# Fitting a nanobody to a GntR-type helix-turn-helix protein

A surface that mixes hydrocarbon side chains with hydroxyls and exposed backbone poses a double problem: a binder must cover the nonpolar parts without leaving buried polar groups unpaired. The site studied here, on an HTH gntR-type domain-containing protein from Eubacteriales, was such a surface.

Target: MNIILDTESNISIYEQIVKSIKNSIIQEEIMPGDLLPSIRSLARDLQISVITTKRAYEELEKEGLIYSVQGKGFYVKEPNRQKLREEQLKDFENNFESLINEGKKLELTLEDMQDILKTLYEGR

Starting nanobody: QVQLQESGGGSVQAGGSLKLSCAASGRTISDYAMGWFRQAPGQDREFVATIIVGGRTFYADSVKGRFTISRDNAKNTGYLQMNSLKPEDTAVYYCAAAILDAIANPSHWDYWGQGTQVTVSS

The predicted pose of the binder on its target:
């Protein structure tokens, strides 16, 4: 599991940690039942505060992606794949809508946007 | 609750130096990230420097090599040493503090001072 923090991002440091670990679970880079680094170990490795790292783990636990075991630490939980996919699609749709509105401000027509989409989707 | 008060602002000729102070009251600064931002007339508030709880520092590209952020936990005070000042550094400088680590995004900072004016004449 490799976490890279973007210091210029609009997303807070703890949210970046949440997103990175969540993506690692989605991509099966870490599996249900795997032990995560301790809060103190991760804070040291990322050179951030313990309280920021703790906030990230609390958020992941609240989302049902990890769970704590007293005396042992935090483990990856089996995700609800249906719910996770629905959340990803909703986020995609929101971002897509934002881009469409930007395109309308540039006076792009539906046809113009369809041509752009086809070109980008096809990798040209 | 933390209250922040900046001091040390003033007027200086280009090439000069100033040291800003940010005195904190109410809570110990050792538990907080501290940062400096600045705002010139008609401009958005701009990130200058951050020192997070563990002592790691971050700087805007425009001030790297010229400015140094530090703090003295015994005095409950943060500092910004500003060297080789340019007219472009003219702005109101704000001290900020955050419970969770924060760097360049002003919306991530919990507490703000009232600001101190820095004017650099050519």
């Amino acid at each position: 599991m490799n976490i890279i923090l973007d210091t210029e991002s609009n997303i807070s440091i703890y949210e970046q940690i949440v997103k990175s670990i969540k993506n690692s679970i989605i991509q099966e880079e870490i599996m249900p039942g795997d032990l995560l680094p301790s809060i103190r170990s991760l804070a040291r490795d990322l050179q951030i505060s313990v309280i920021t790292t703790k906030r990230a783990y609390e958020e992941l636990e609240k989302e049902g992606l990890i769970y704590s075991v007293q005396g042992k630490g935090f483990y990856v939980k089996e995700p609800n794949r249906q719910k996770l996919r629905e959340e990803q699609l909703k986020d995609f749709e929101n971002n897509f809508e934002s881009l469409i509105n930007e395109g309308k401000k540039l006076e792009l027509t539906l046809e113009d946007m369809q041509d752009i989409l086809k070109t980008l989707y096809e990798g040209r | 609750q933390v209250q922040l008060q900046e001091s040390g602002g003033g007027s200086v000729q280009a090439g000069g130096s100033l040291k800003l102070s940010c005195a904190a009251s109410g809570r110990t600064i050792s538990d907080y990230a501290m940062g400096w931002f600045r705002q010139a007339p008609g401009q958005d508030r701009e990130f200058v420097a951050t020192i997070i709880v563990g002592g790691r520092t971050f700087y805007a590209d425009s001030v790297k090599g010229r400015f140094t952020i530090s703090r003295d936990n015994a005095k409950n005070t943060g500092y910004l040493q500003m060297n080789s000042l340019k007219p472009e550094d003219t702005a109101v400088y704000y001290c900020a503090a955050a419970i969770l680590d924060a760097i360049a995004n002003p919306s991530h900072w919990d507490y703000w001072g009232q600001g101190t004016q820095v004017t650099v004449s050519s």

Numbering is sequential along each chain, not by an antibody scheme. All structures and binding effects were computed rather than measured, and may be mistaken.

The nanobody's CDR2 lay against target T7 and the stretch from L46 to S49. Its CDR3 reached from target T7 through Y14 and from S49 through R55. Each mutant was made from the best design so far, the incumbent, and compared with it.

## Mutant 1: D101→H

Binder D101 hydrogen-bonded to the backbone of target S49 and the hydroxyls of S49 and T52, while its own backbone also bonded to T52. The mutant ranked far worse and was dropped. It could not be placed reliably on the target. A bulky imidazole probably could not replace a compact carboxylate among these donors.

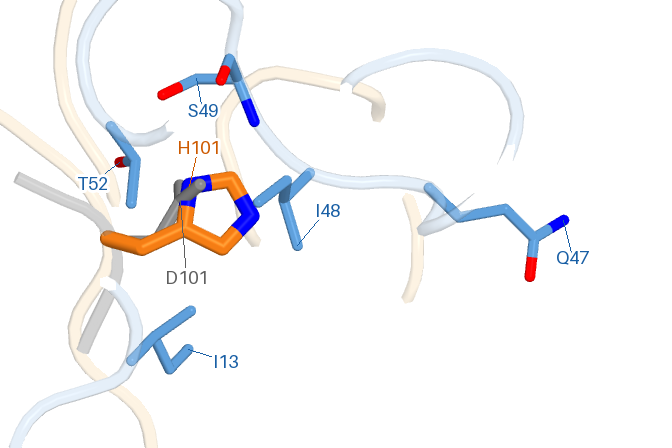
Binder D101→H laid onto the earlier pose near target I48, S49 and T52, with the old side chain gray, the new one orange and target residues blue. The close-ups each come from a single predicted structure, whose polar contacts are dashed; only those that persist from model to model count as bonds in the text.

## Mutant 2: I52→F + Y59→L

In CDR2, I52 rested against target I48, while Y59 had no lasting target contact. Predicted affinity increased, and the mutant became the incumbent. F52 reached both target I13 and I48, binder D101 also met I48, and L59 stayed clear. A ring bridging the isoleucines was a plausible cause, although the edits were not separated.

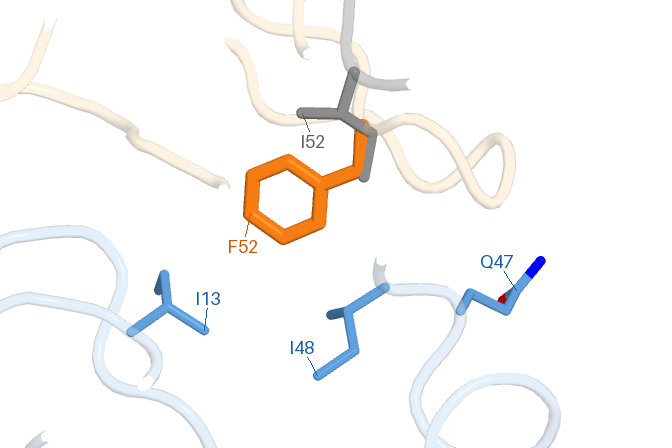
Binder I52→F with target I13, Q47 and I48.

## Mutant 3: I99→P

I99, in CDR3, only grazed target S49 and I51. The edit was predicted to be harmful and was discarded. Proline grazed the same residues, so contacts did not explain the loss. Its constrained backbone may have disturbed the loop leading to binder D101.

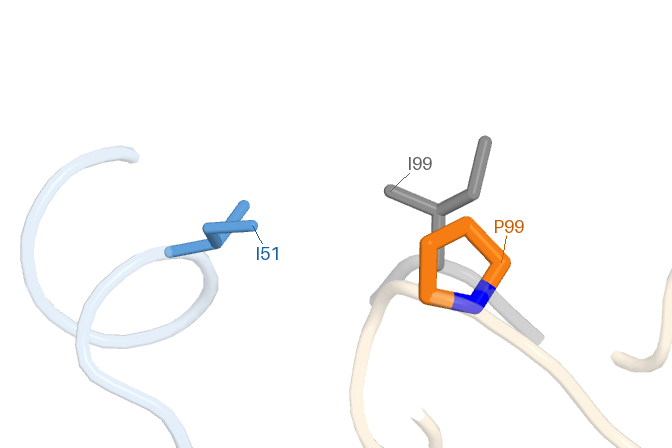
Binder I99→P beside target I51.

## Mutant 4: D101→S + N105→H

Besides its hydrogen bonds, D101 now lay against target I13, I48 and T52; N105, also in CDR3, brushed target N10. The pair was predicted to destabilize the complex greatly and was rejected. No dependable pose emerged. Serine was probably too short to replace the carboxylate, though H105 may have contributed.

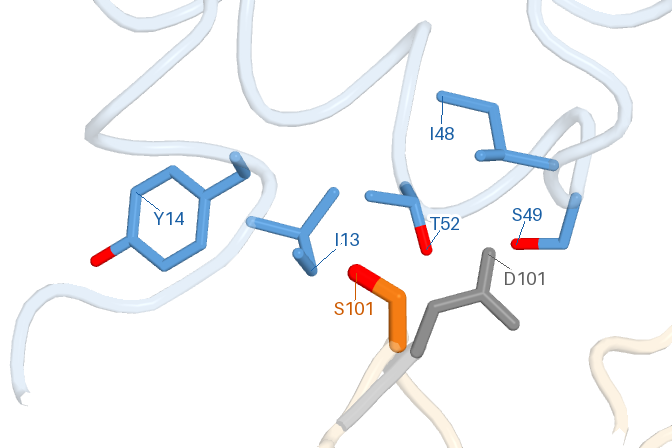
Binder D101→S laid onto the earlier pose near target I48, S49 and T52.

## Mutant 5: R56→T + D101→T

R56, in CDR2, bonded to the backbone of target L46 and leaned on Q47, while D101 engaged target S49 and T52. The mutant was predicted to bind far worse, so the incumbent stood. Its placement was uncertain. Short, neutral threonines presumably could not sustain either polar attachment, but the blame could not be apportioned.

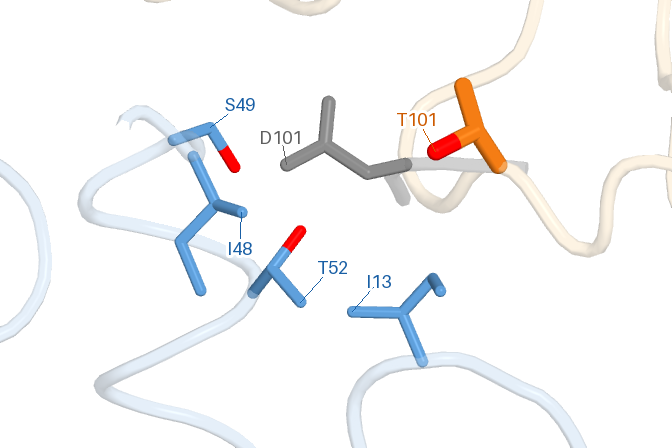
Binder D101→T laid onto the earlier pose near target I48, S49 and T52.

## Mutant 6: F52→I + D101→E

F52 covered target I13 and I48, close to where D101 held target S49 and T52. Predicted affinity decreased sharply, and neither edit was kept. The binding arrangement was unresolved. Glutamate preserved the charge but added a methylene, suggesting that reach mattered too, although the loss of the ring confounded the comparison.

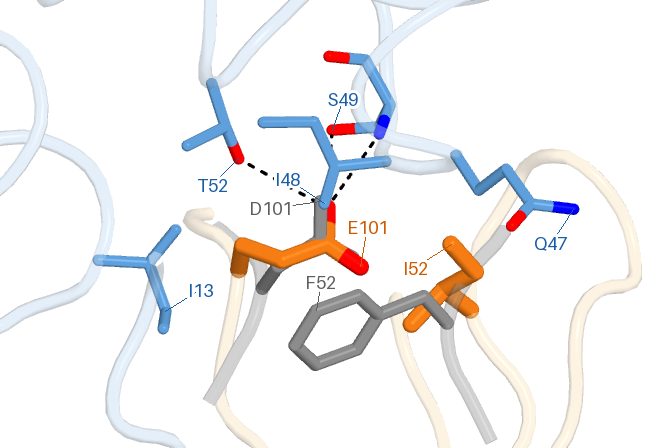
Binder F52→I + D101→E with target I13, I48, S49 and T52.

## Mutant 7: R56→H

R56 linked CDR2 to the backbone of target L46 and lay along Q47. This mutant ranked far worse and was set aside. Histidine still touched Q47 but lost the hydrogen bond. It probably lacked the length and flexibility to bring a donor to the L46 carbonyl.

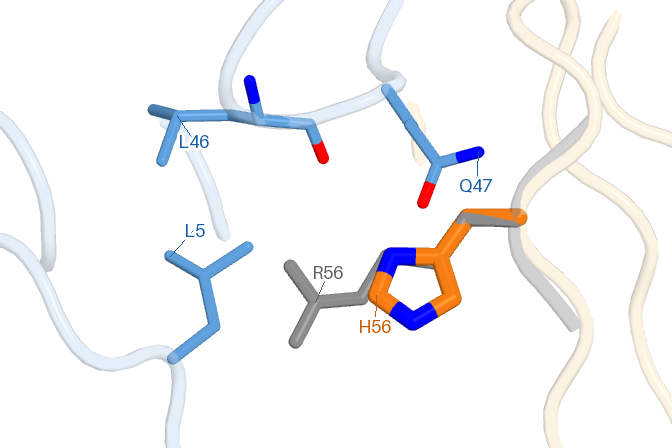
Binder R56→H with target L5, L46 and Q47.

## Mutant 8: I103→G + A104→G

In CDR3, I103 sat against target T7 and I13, and A104 skimmed T7. The pair was predicted to stabilize the complex and was carried forward. G103 made only slight contact, but G104 formed a backbone-to-backbone hydrogen bond with T7. Binder R56 gained a similar bond with target Q47, N105 bonded to the backbone of target N10, and framework F47 met T7. A slimmer, more flexible loop may have let the nanobody settle closer.

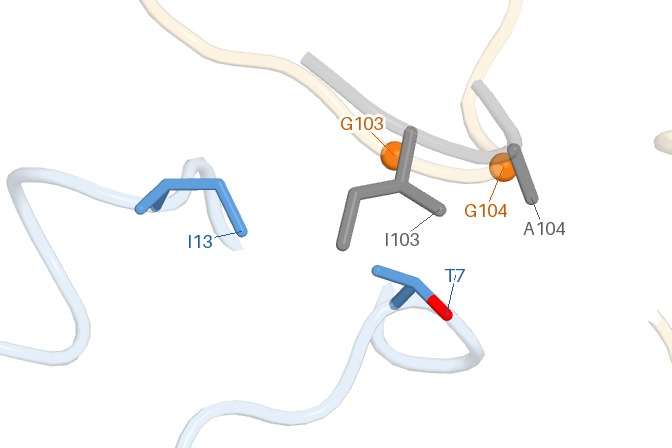
Binder I103→G + A104→G with target T7 and I13.

## Mutant 9: D101→F

D101 still bonded to target S49 and T52 while touching I13 and I48. The edit was predicted to be very harmful and was not retained. The complex had no trustworthy pose. Despite the nearby isoleucines, a large ring unable to accept those hydrogen bonds apparently did not suit this position.

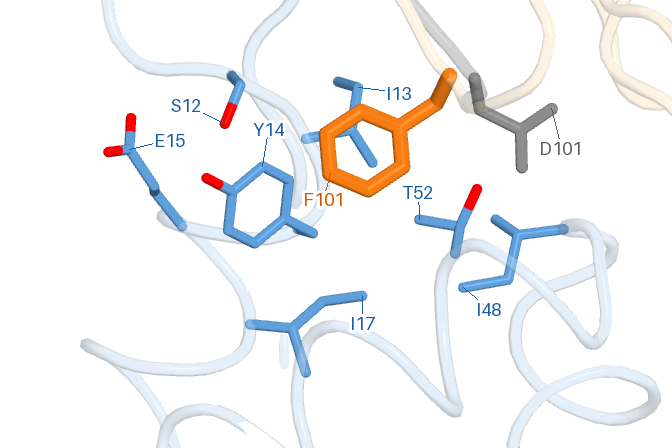
Binder D101→F laid onto the earlier pose near target I13, Y14, I48 and T52.

## Mutant 10: F58→G

F58, in CDR2, lay against target L5 and T7. The edit was predicted to be helpful, giving a new incumbent. Glycine scarcely reached T7, but binder T50 and F52 now contacted it, and binder F47 shifted from T7 to target E8. The ring had probably obstructed a better fit for its neighbors.

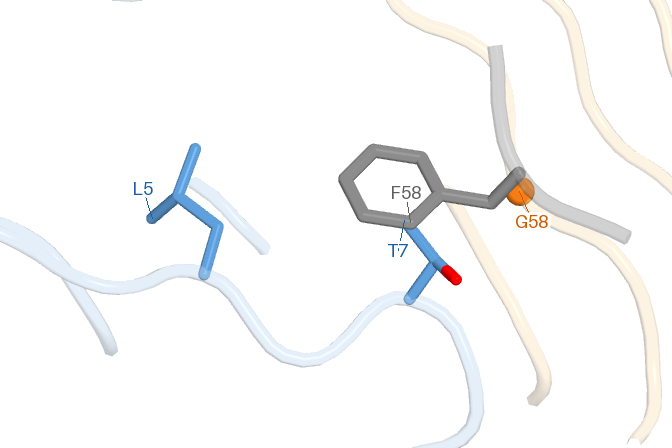
Binder F58→G with target L5 and T7.

## Mutant 11: G54→T + R56→L

In CDR2, G54 lightly touched target Q47, I48 and S49. R56 contacted target L5 and Q47 and bonded to the backbones of L46 and Q47. The mutant was predicted to bind worse and was dropped. T54 bonded to the Q47 backbone and met Q47 and I48, whereas L56 kept only its packing against Q47. Threonine's gains perhaps offset part of the cost of losing arginine.

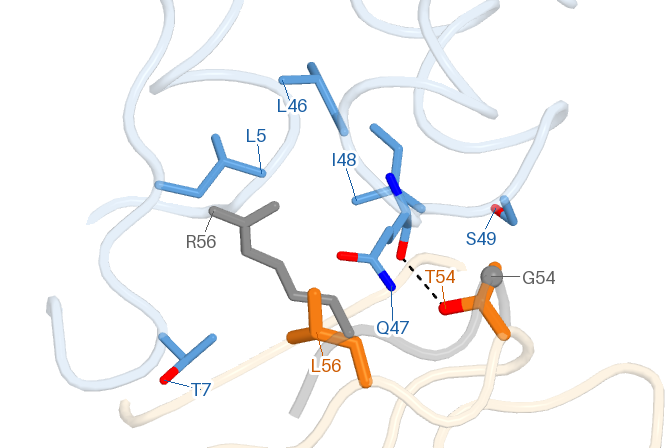
Binder G54→T + R56→L with target L5, L46, Q47 and I48.

## Mutant 12: F52→I + G104→A

F52 spanned target T7, I13 and I48, and G104 paired with the T7 backbone. Predicted affinity decreased, leaving the incumbent in place. I52 reached only I48. Binder D101 also lost I48, and framework D61 lost its backbone bond to target E8. A104 kept the T7 bond and added contact with E8, so the missing ring was the likelier cause.

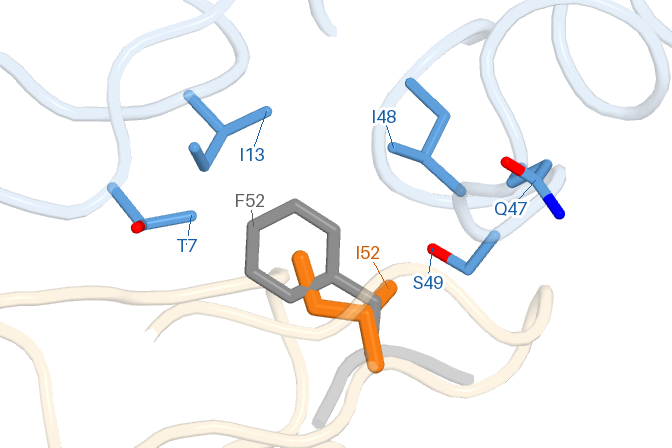
Binder F52→I with target T7, I13 and I48.

## Mutant 13: F52→L + H108→L

F52 covered target T7, I13 and I48, while H108, in CDR3, rested on target S12. The mutant ranked far worse and was rejected. Neither leucine maintained target contact, and binder D61 lost its bond to target E8. Hydrophobicity alone seemed unable to replace the flat rings, though their separate roles remained unknown.

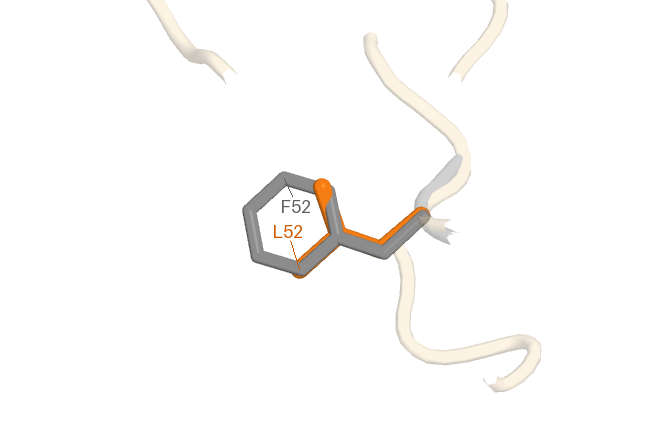
Binder F52→L, with the old binder laid onto the new pose and no target residue close enough to be drawn.

## Mutant 14: G54→D

G54 sat at the edge of contact with target Q47, I48 and S49. The edit was predicted to destabilize the complex and was discarded. Aspartate pressed against I48 without gaining a hydrogen bond. An unpaired charge beside hydrocarbon was probably costly, and the turn may also have needed glycine's flexibility.

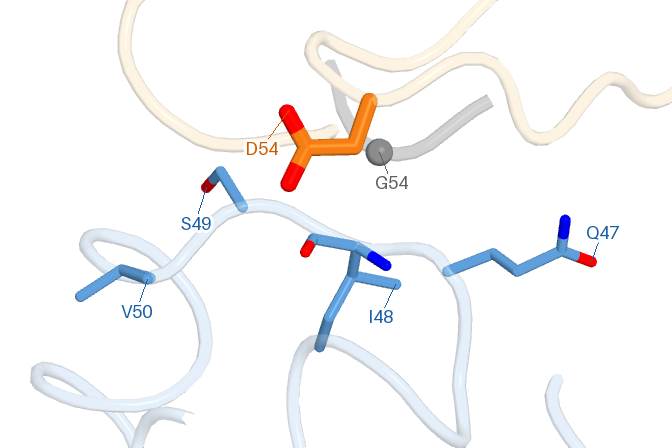
Binder G54→D with target Q47, I48, S49 and V50.

## Mutant 15: G54→D + N105→H

G54 skirted target Q47 through S49, while N105 touched target N10 and bonded to its backbone. The pair was predicted to bind worse and was not adopted. D54 only brushed I48 and S49, and H105 touched N10 without the bond. Binder H108 took up that bond and met N10 and I11, but R56 lost its backbone pairing with target Q47. Since G54→D alone was predicted to be harmful, the histidine's effect was unclear.

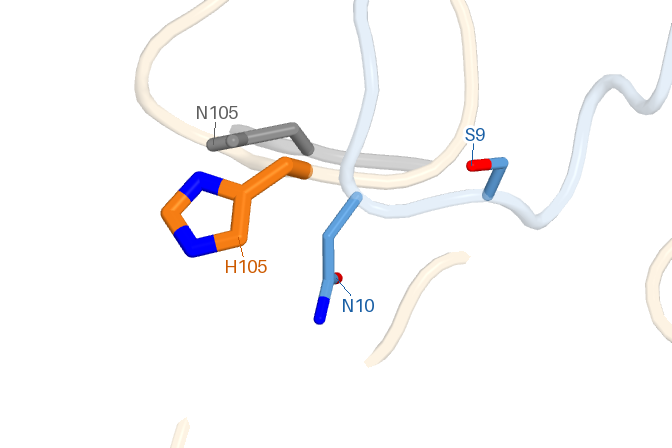
Binder N105→H with target S9 and N10.

## The final design and what the target favored

Mutant 10 was the overall best. It carried I52→F + F58→G + Y59→L + I103→G + A104→G and ranked far better than the start, with a confidently predicted interface.

Final nanobody: QVQLQESGGGSVQAGGSLKLSCAASGRTISDYAMGWFRQAPGQDREFVATIFVGGRTGLADSVKGRFTISRDNAKNTGYLQMNSLKPEDTAVYYCAAAILDAGGNPSHWDYWGQGTQVTVSS

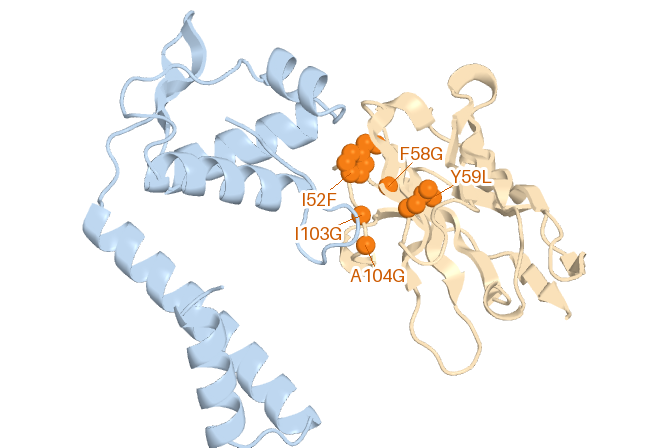
The final complex, with the target pale blue, the binder pale orange and side chains that differ from the start as orange spheres.

The predictions favored aspartate at binder position 101 to pair with target S49 and T52, and arginine at 56 to reach the L46 backbone. They favored phenylalanine at 52 across target T7, I13 and I48, although that position was never edited alone. Binder L100 on target Y14 and I51, N105 on N10 and H108 on S12 supported the interface, without isolated tests.

Near target T7, the predictions favored room: glycine at binder position 58 and the glycine pair at 103 and 104. They argued against proline at 99, aspartate at 54 and any tested replacement of D101 or R56. Overall, they favored precisely placed polar groups around an aromatic contact, with little bulk to hold the backbones apart.